A nanobody against a DUF7668 domain-containing protein from Bacillota

The most distinctive residue of this site is a strand valine that offers a binder both its hydrophobic side chain and its backbone for hydrogen bonding. It belongs to the target, a DUF7668 domain-containing protein from Bacillota, whose sequence here may represent a single domain.

Target sequence: MNIEQQIKNGVKEIVELLVKEEYRKLEEMNKIGVLTASELSEAILQYGEKLTLPPNQFFDEMDIFKLDNSQKYSEEYSIDFELWSNNRKSDLTLSCEATVNEKNEVNVTIYSVHVL

Starting nanobody: QVQLVESGGGLVQAGGSLRLACIASGRVHGAYAMAWFRQAPGKEREFVAAINWSSGTTYYGESVKGRFTISRDNAKNTVYLQMNRLKPEDTAVYFCAANLLVTKDLDDPSKYHFWGQGTQVTVSS

Folding the sequences together gives this model.
Amino acid sequence: MNIEQQIKNGVKEIVELLVKEEYRKLEEMNKIGVLTASELSEAILQYGEKLTLPPNQFFDEMDIFKLDNSQKYSEEYSIDFELWSNNRKSDLTLSCEATVNEKNEVNVTIYSVHVL
Amino acid sequence: QVQLVESGGGLVQAGGSLRLACIASGRVHGAYAMAWFRQAPGKEREFVAAINWSSGTTYYGESVKGRFTISRDNAKNTVYLQMNRLKPEDTAVYFCAANLLVTKDLDDPSKYHFWGQGTQVTVSS
Repeated sequence: MNIEQQIKNGVKEIVELLVKEEYRKLEEMNKIGVLTASELSEAILQYGEKLTLPPNQFFDEMDIFKLDNSQKYSEEYSIDFELWSNNRKSDLTLSCEATVNEKNEVNVTIYSVHVL
Repeated sequence: QVQLVESGGGLVQAGGSLRLACIASGRVHGAYAMAWFRQAPGKEREFVAAINWSSGTTYYGESVKGRFTISRDNAKNTVYLQMNRLKPEDTAVYFCAANLLVTKDLDDPSKYHFWGQGTQVTVSS
């Protein structure tokens, strides 16, 4: 599986868990970065809308940016993905990081959830 | 991931001006907000100003409103604090901070995930 497809799969997994409100599972899987499950839960609750899954093809349309200024030996990518609520796009943006190890294995984690 | 470095602090006479800069390295464009806090010896950390990174909307603490201006330069990944009409009461260590999650509580330091080391501002009488 190429790097881009691994990134898309990783983001999809994160979005599915966010929709299911399984924030602790994200934390246990080390997918939550510097955030905590309680912070993430509170931020989405404060937003006030229940997240819903996008159409499956929407996961093929995410914006993936390679970071040219690597501070490490691994490749790094950033991803912006529009979260959905009430079966339509919301103004919440999920930002993820992806790192690639020496074996071309991708790890995707949540960086931020914000409104543009 | 994000490293924040403050600069521009120093000694200034009351009534003077000073401009602080906070240079972010790493992925700052994913932040929801960046802010300045300050802490004088023996006191709690006080909110000074915040700016929403994408919209540019600004927020100020009551003690600095009208005297301080927060701004950003997205091309340089830098947030500035222009401090005018400085008073001895403004003497403190000034910290830059970044918040990664949407919140209504931009004046709450517990909402910020990355912090700089701080820069000293001393306003003499």

Residues are numbered sequentially along each chain, without an antibody numbering scheme. All structures are computed, and every effect on binding is inferred from how a prediction rates the interface, with nothing measured.

That valine is V113. In the starting design, which serves as the first running best, CDR3 residues L100 and V102 pair with its backbone, while L101 lies between it and a target helix. Binder K111 forms a salt bridge with target E42. CDR1 meets the target's strands around D80, Y111 and H114, and S54 of CDR2 touches target L116.

(1) L101→I comes out behind in the prediction and is not kept. The CDR3 leucine packs against target L35, E39, L40, A43 and V113, whereas the isoleucine variant cannot be placed with confidence. Isoleucine is equally hydrophobic but branches nearer the backbone, so the pocket may be sensitive to shape.

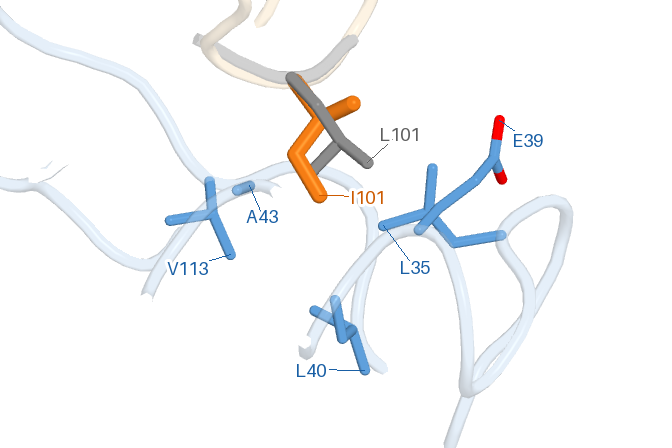
L101→I beside target L35, E39, L40, A43 and V113, with the old side chain in gray, the new one in orange and target residues in blue. Here and below, any dashes link polar atoms that lie close in one sampled model; the text goes by what most predictions agree on, which may be fewer bonds.

(2) With Y32→L + L101→I + T103→N, predicted affinity decreases sharply, and the set is dropped. Before the changes, Y32 of CDR1 rests on target H114, L101 fills its pocket and T103 of CDR3 grazes target Q46; afterwards there is no reliable pose. The isoleucine is already unfavorable alone, and the effects of the other two cannot be separated.

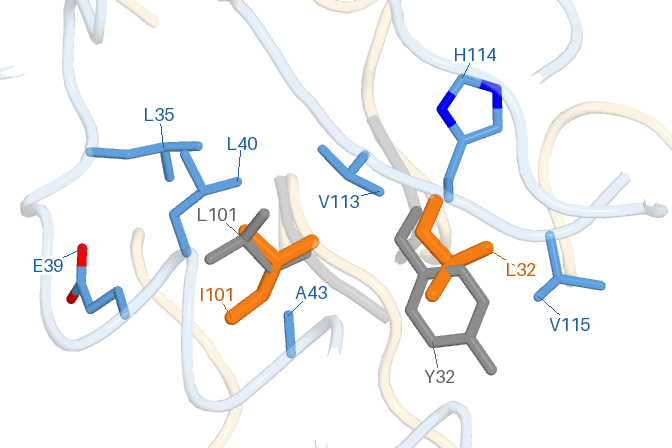
L101→I and Y32→L with target L35, L40, V113, H114 and V115.

(3) A31→V is predicted to boost binding greatly and becomes the running best. Neither residue at this CDR1 position holds a steady contact with the target. Elsewhere, binder R27 leaves target D80 and C96 and settles against E97, and binder V102 gains packing on target L92. The branched valine may favor a different loop shape, although the contacts do not directly explain the gain.

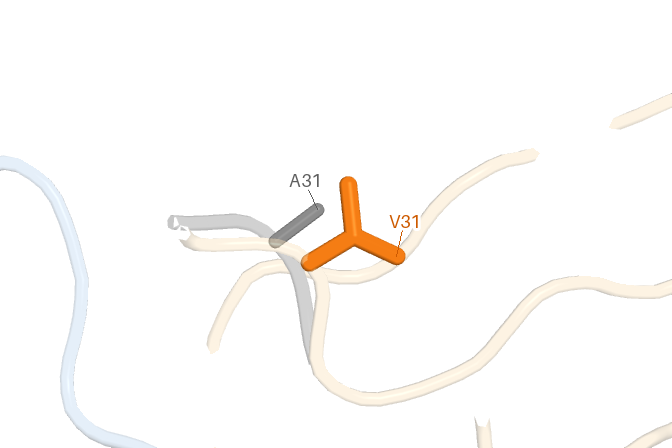
A31→V, with no target residue near enough to be drawn.

(4) R27→H + V102→W + H113→F ranks far worse and is discarded. In the running best, R27 of CDR1 makes a salt bridge with target E97. In CDR3, V102 packs on target L92, and the binder's H113 hydrogen-bonds to target E39. The variant has no trustworthy pose. Lost charge, added bulk or a missing hydrogen bond could each be responsible.

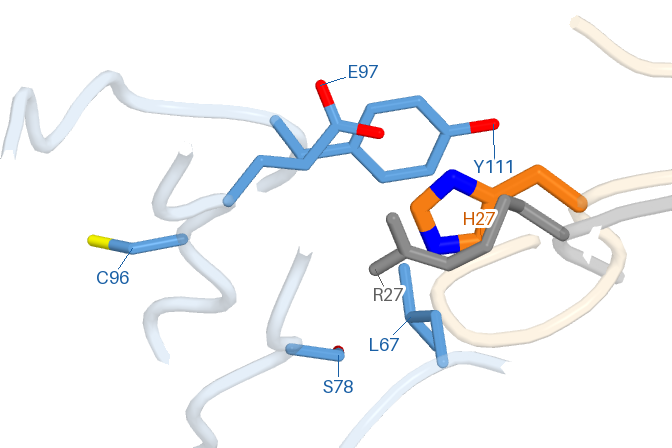
R27→H near target L67, S78, C96, E97 and Y111.

(5) D105→P is expected to give a much weaker binder, so the aspartate stays. This CDR3 residue sits close to the like charge of target E42. Proline ends that encounter and makes no steady contact, while binder V102 and T103 gain some packing. The contacts therefore do not explain the loss; proline's rigid ring and missing amide hydrogen may suit the loop poorly.

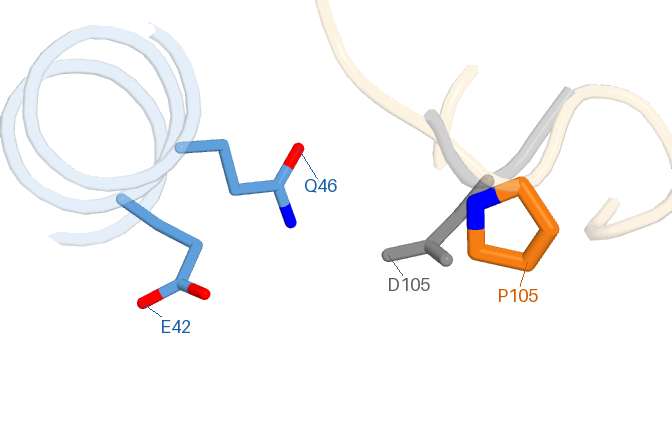
D105→P near target E42 and Q46.

(6) Y32→N comes out far ahead in the prediction and is carried forward. The tyrosine packs on target H114 and V115. Asparagine keeps the H114 contact and hydrogen-bonds to the backbone of V115, while binder G30 gains a backbone hydrogen bond to H114 and binder V102 packs on V115. A compact amide probably lets both loops settle more closely against this strand.

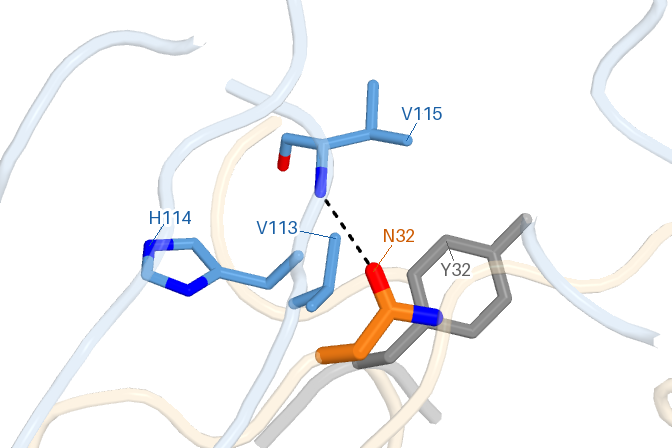
Y32→N beside target V113, H114 and V115.

(7) T103→G is predicted to diminish binding severely and is rejected. The threonine now hydrogen-bonds to Q46 in the target helix, whereas glycine makes no lasting contact. Binder K104 and D105 lose their hydrogen bonds to Q46 as well, which suggests that the threonine helps position this whole stretch of CDR3.

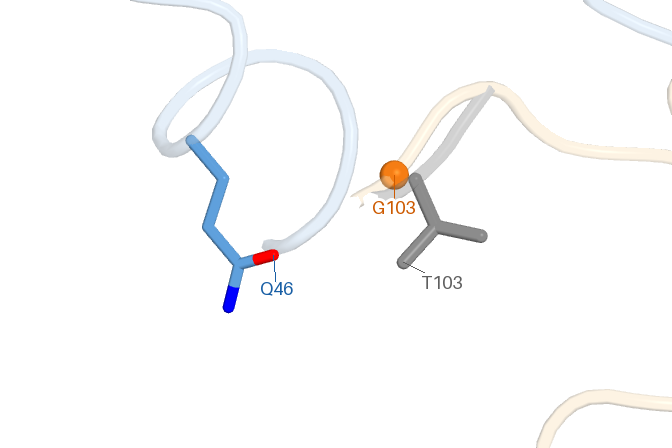
T103→G next to target Q46.

(8) G30→S leaves predicted affinity about the same, and the running best retains glycine. Serine preserves this CDR1 position's backbone hydrogen bonds to target S112 and H114 and adds packing on target Y111. However, binder R27 loses its backbone bond to Y111 and binder H29 its bond to target D80, so gains and losses may cancel.

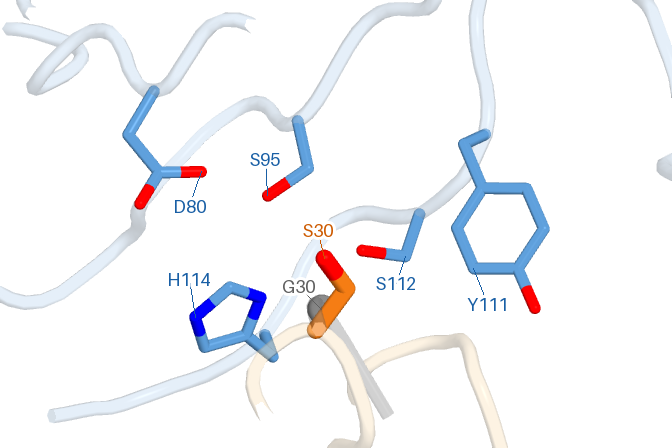
G30→S among target D80, S95, Y111, S112 and H114.

(9) For L101→M the prediction is essentially level, and leucine stays. Methionine reaches the same target residues, L35, E39, L40, A43 and V113, with some contacts shifting elsewhere. Its flexible, unbranched chain presumably adapts to the pocket in a way that isoleucine cannot.

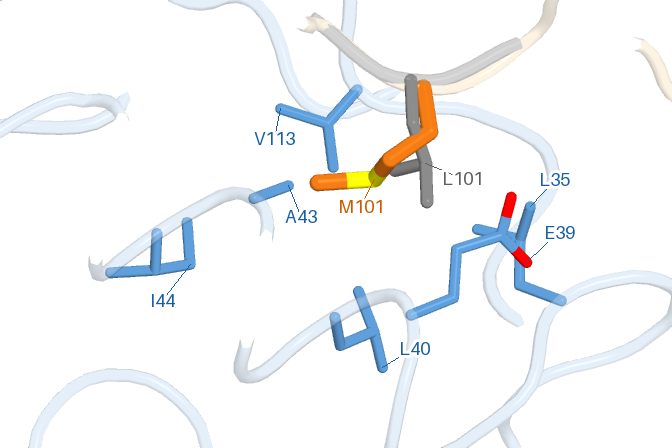
L101→M with target L35, E39, L40, A43, I44 and V113.

(10) V31→F + L100→Y + L101→Y falls far behind in the prediction and is set aside. Position 31 only brushes target H114 with either side chain. Y100 keeps the backbone pairing with target V113 but trades L35 for V34, and Y101 adds target S112 to the leucine's contacts. Binder R27 and G30 lose backbone hydrogen bonds. The rings may crowd the interface, though none can be blamed individually.

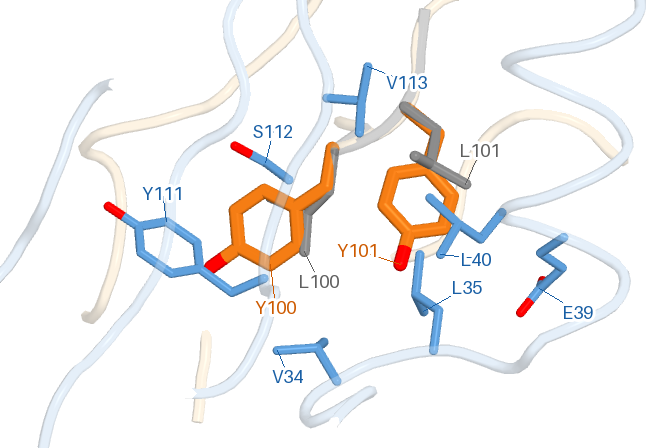
L100→Y and L101→Y with target V34, L35, L40, Y111, S112 and V113.

(11) Under L101→F, predicted affinity decreases steeply, and the change is not adopted. Phenylalanine gives up target E39 and reaches I110 and S112, while the neighboring binder L100 loses its packing on target L35. Since methionine is tolerated, the likely difficulty is a broad, rigid ring in a pocket suited to a slimmer chain.

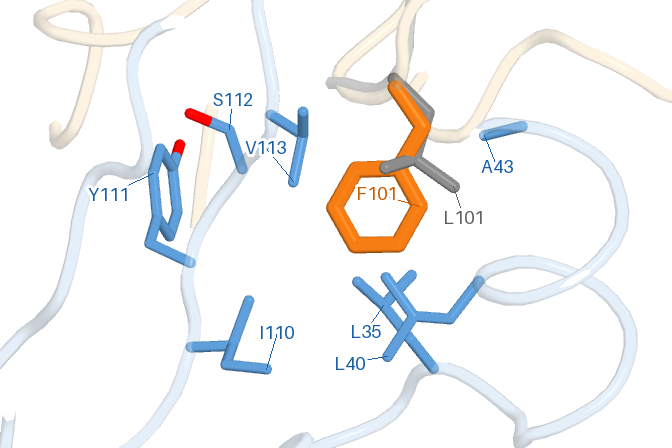
L101→F with target L35, L40, A43, I110, S112 and V113.

(12) H29→G ranks about the same, leaving the running best unaltered. The CDR1 histidine packs on target D80 and hydrogen-bonds to it, while glycine only skims target H114. The D80 contact thus appears dispensable, or else the added flexibility compensates for its loss.

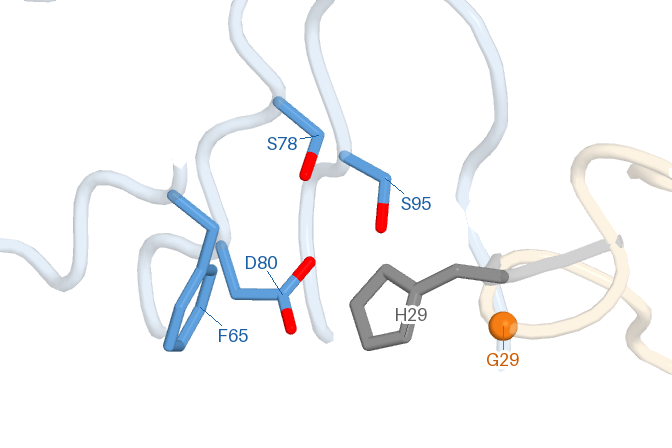
H29→G near target F65, S78, D80 and S95.

(13) R27→N + S54→Y + T103→L is expected to be a far weaker binder and goes no further. N27 still hydrogen-bonds to target S78 and E97 but cannot form the salt bridge. In CDR2, Y54 adds target H114 to the existing L116 contact. L103 packs on target A43 in place of bonding to Q46, and binder K104 loses its backbone bond to Q46. That loss echoes round 7, but the changes are not tested separately.

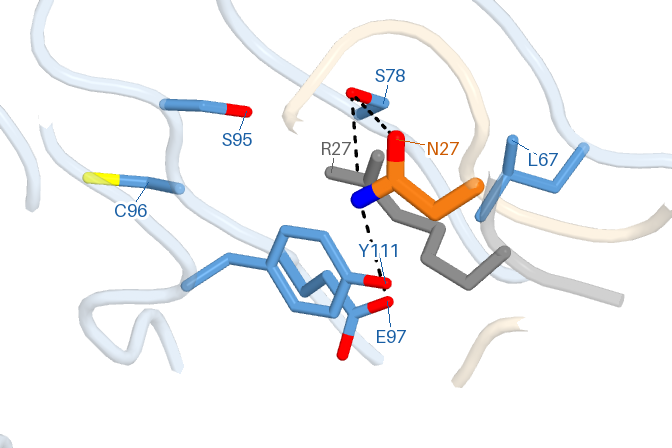
R27→N with target L67, S78, C96, E97 and Y111.

(14) With G30→S + M34→L + S55→R, predicted affinity increases, and all three changes enter the running best. S30 behaves as in round 8, and CDR1 position 34 has no steady target contact before or after. S55 of CDR2 also has none, but arginine forms a salt bridge with target D91, packs on V115 and L116, and hydrogen-bonds to the L116 backbone. Binder N52 gains packing on target V115. As G30→S alone is neutral, the arginine is a plausible source of the gain, though its effect is not isolated from that of M34→L.

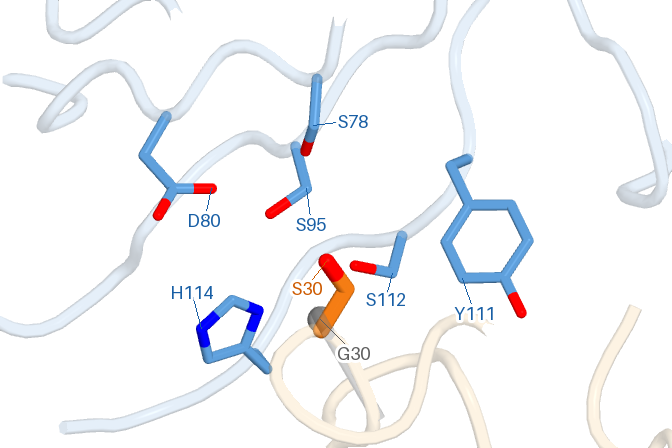
G30→S with target S78, D80, Y111, S112 and H114.

(15) S30→Y ranks worse, and serine is retained. Tyrosine adds packing on target S95 and a hydrogen bond to E97, but the position's backbone bond to target H114 disappears. Binder R27 gains a salt bridge with target E76 while losing S78, and binder N52 and L100 lose packing. The ring seems to win its contacts by displacing the loop.

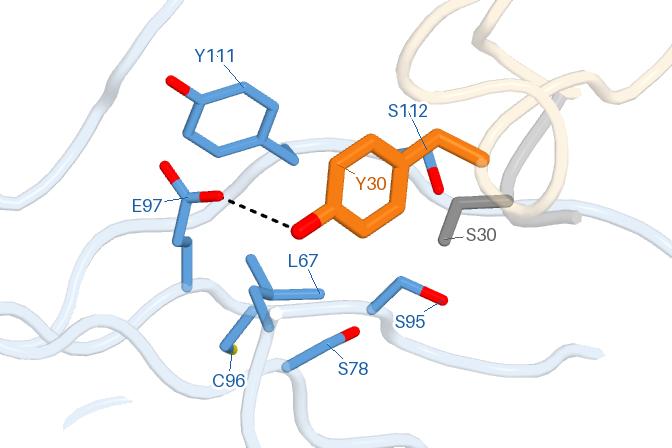
S30→Y with target S78, S95, E97, Y111 and S112.

(16) S30→F is predicted to diminish binding and is also left out. Phenylalanine spreads over target S78, S95, E97 and Y111, again at the cost of the backbone bond to H114 and of binder N52's contact with V115. Both rings give a similar result, pointing to bulk, more than the tyrosine hydroxyl, as the problem.

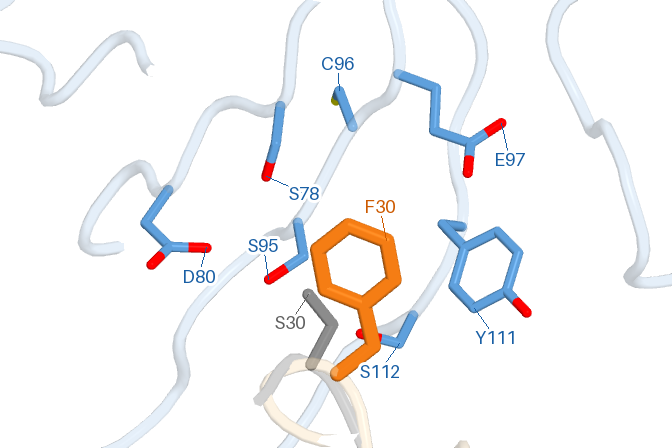
S30→F with target S78, D80, S95, E97 and Y111.

(17) N52→D comes out behind in the prediction, so asparagine remains. The CDR2 asparagine packs on target V115, while aspartate holds no steady contact. Binder R55 also loses its packing on target L116, and binder S30 its backbone bond to H114. With size nearly unchanged, the likely cause is a negative charge beside a hydrophobic patch on an acidic target.

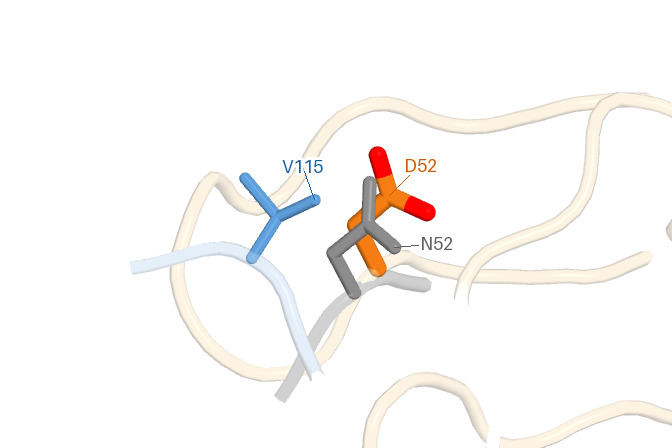
N52→D next to target V115.

(18) V31→T makes no appreciable difference to predicted binding, and valine is kept. Both side chains only graze target H114. Threonine shares valine's branched shape but is more polar, suggesting that shape matters more than hydrophobicity at this CDR1 position.

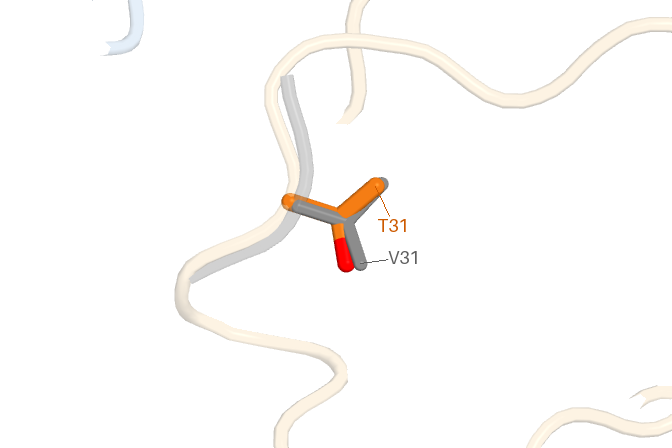
V31→T, with no target residue within drawing range.

The best design overall is the one from round 14, carrying G30→S + A31→V + Y32→N + M34→L + S55→R. It ranks far better than the start, and its interface is predicted with confidence.

Final nanobody: QVQLVESGGGLVQAGGSLRLACIASGRVHSVNALAWFRQAPGKEREFVAAINWSRGTTYYGESVKGRFTISRDNAKNTVYLQMNRLKPEDTAVYFCAANLLVTKDLDDPSKYHFWGQGTQVTVSS

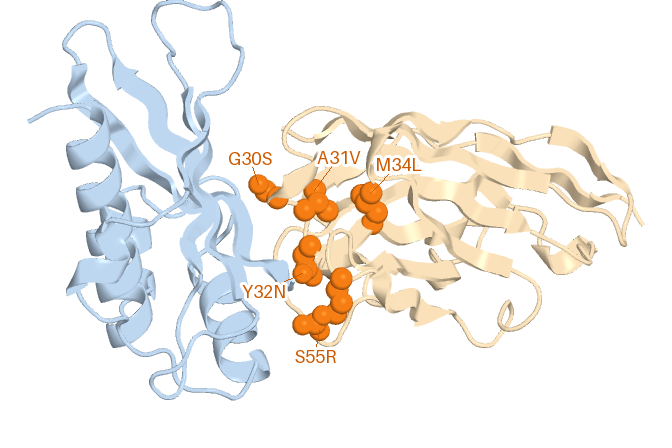
The whole final complex, with the target in pale blue, the binder in pale orange and the side chains that differ from the start as orange spheres.

The predictions favor a binder that follows the target from Y111 to L116 and hydrogen-bonds to its backbone. Binder L100 and V102 pair with target V113, and between them position 101 needs leucine or methionine for the pocket lined by target L35, L40, A43 and V113. Threonine at binder position 103 appears to organize the bonds to target Q46. In CDR1, the preference is for glycine or serine at 30, valine or threonine at 31, and asparagine at 32 to reach the target's V115 backbone. Around this core, binder R27, R55 and K111 meet target E97, D91 and E42 respectively, although none of these salt bridges is tested alone.

The computed results argue against isoleucine or phenylalanine at binder position 101, aromatic rings at 30, aspartate at 52, glycine at 103 and proline at 105. Extra contacts from a large side chain tend not to pay when backbone hydrogen bonds are lost with them. The modelled interface favors compact, well-fitting residues at its center, with positive charges at the rim facing the target's acidic side chains.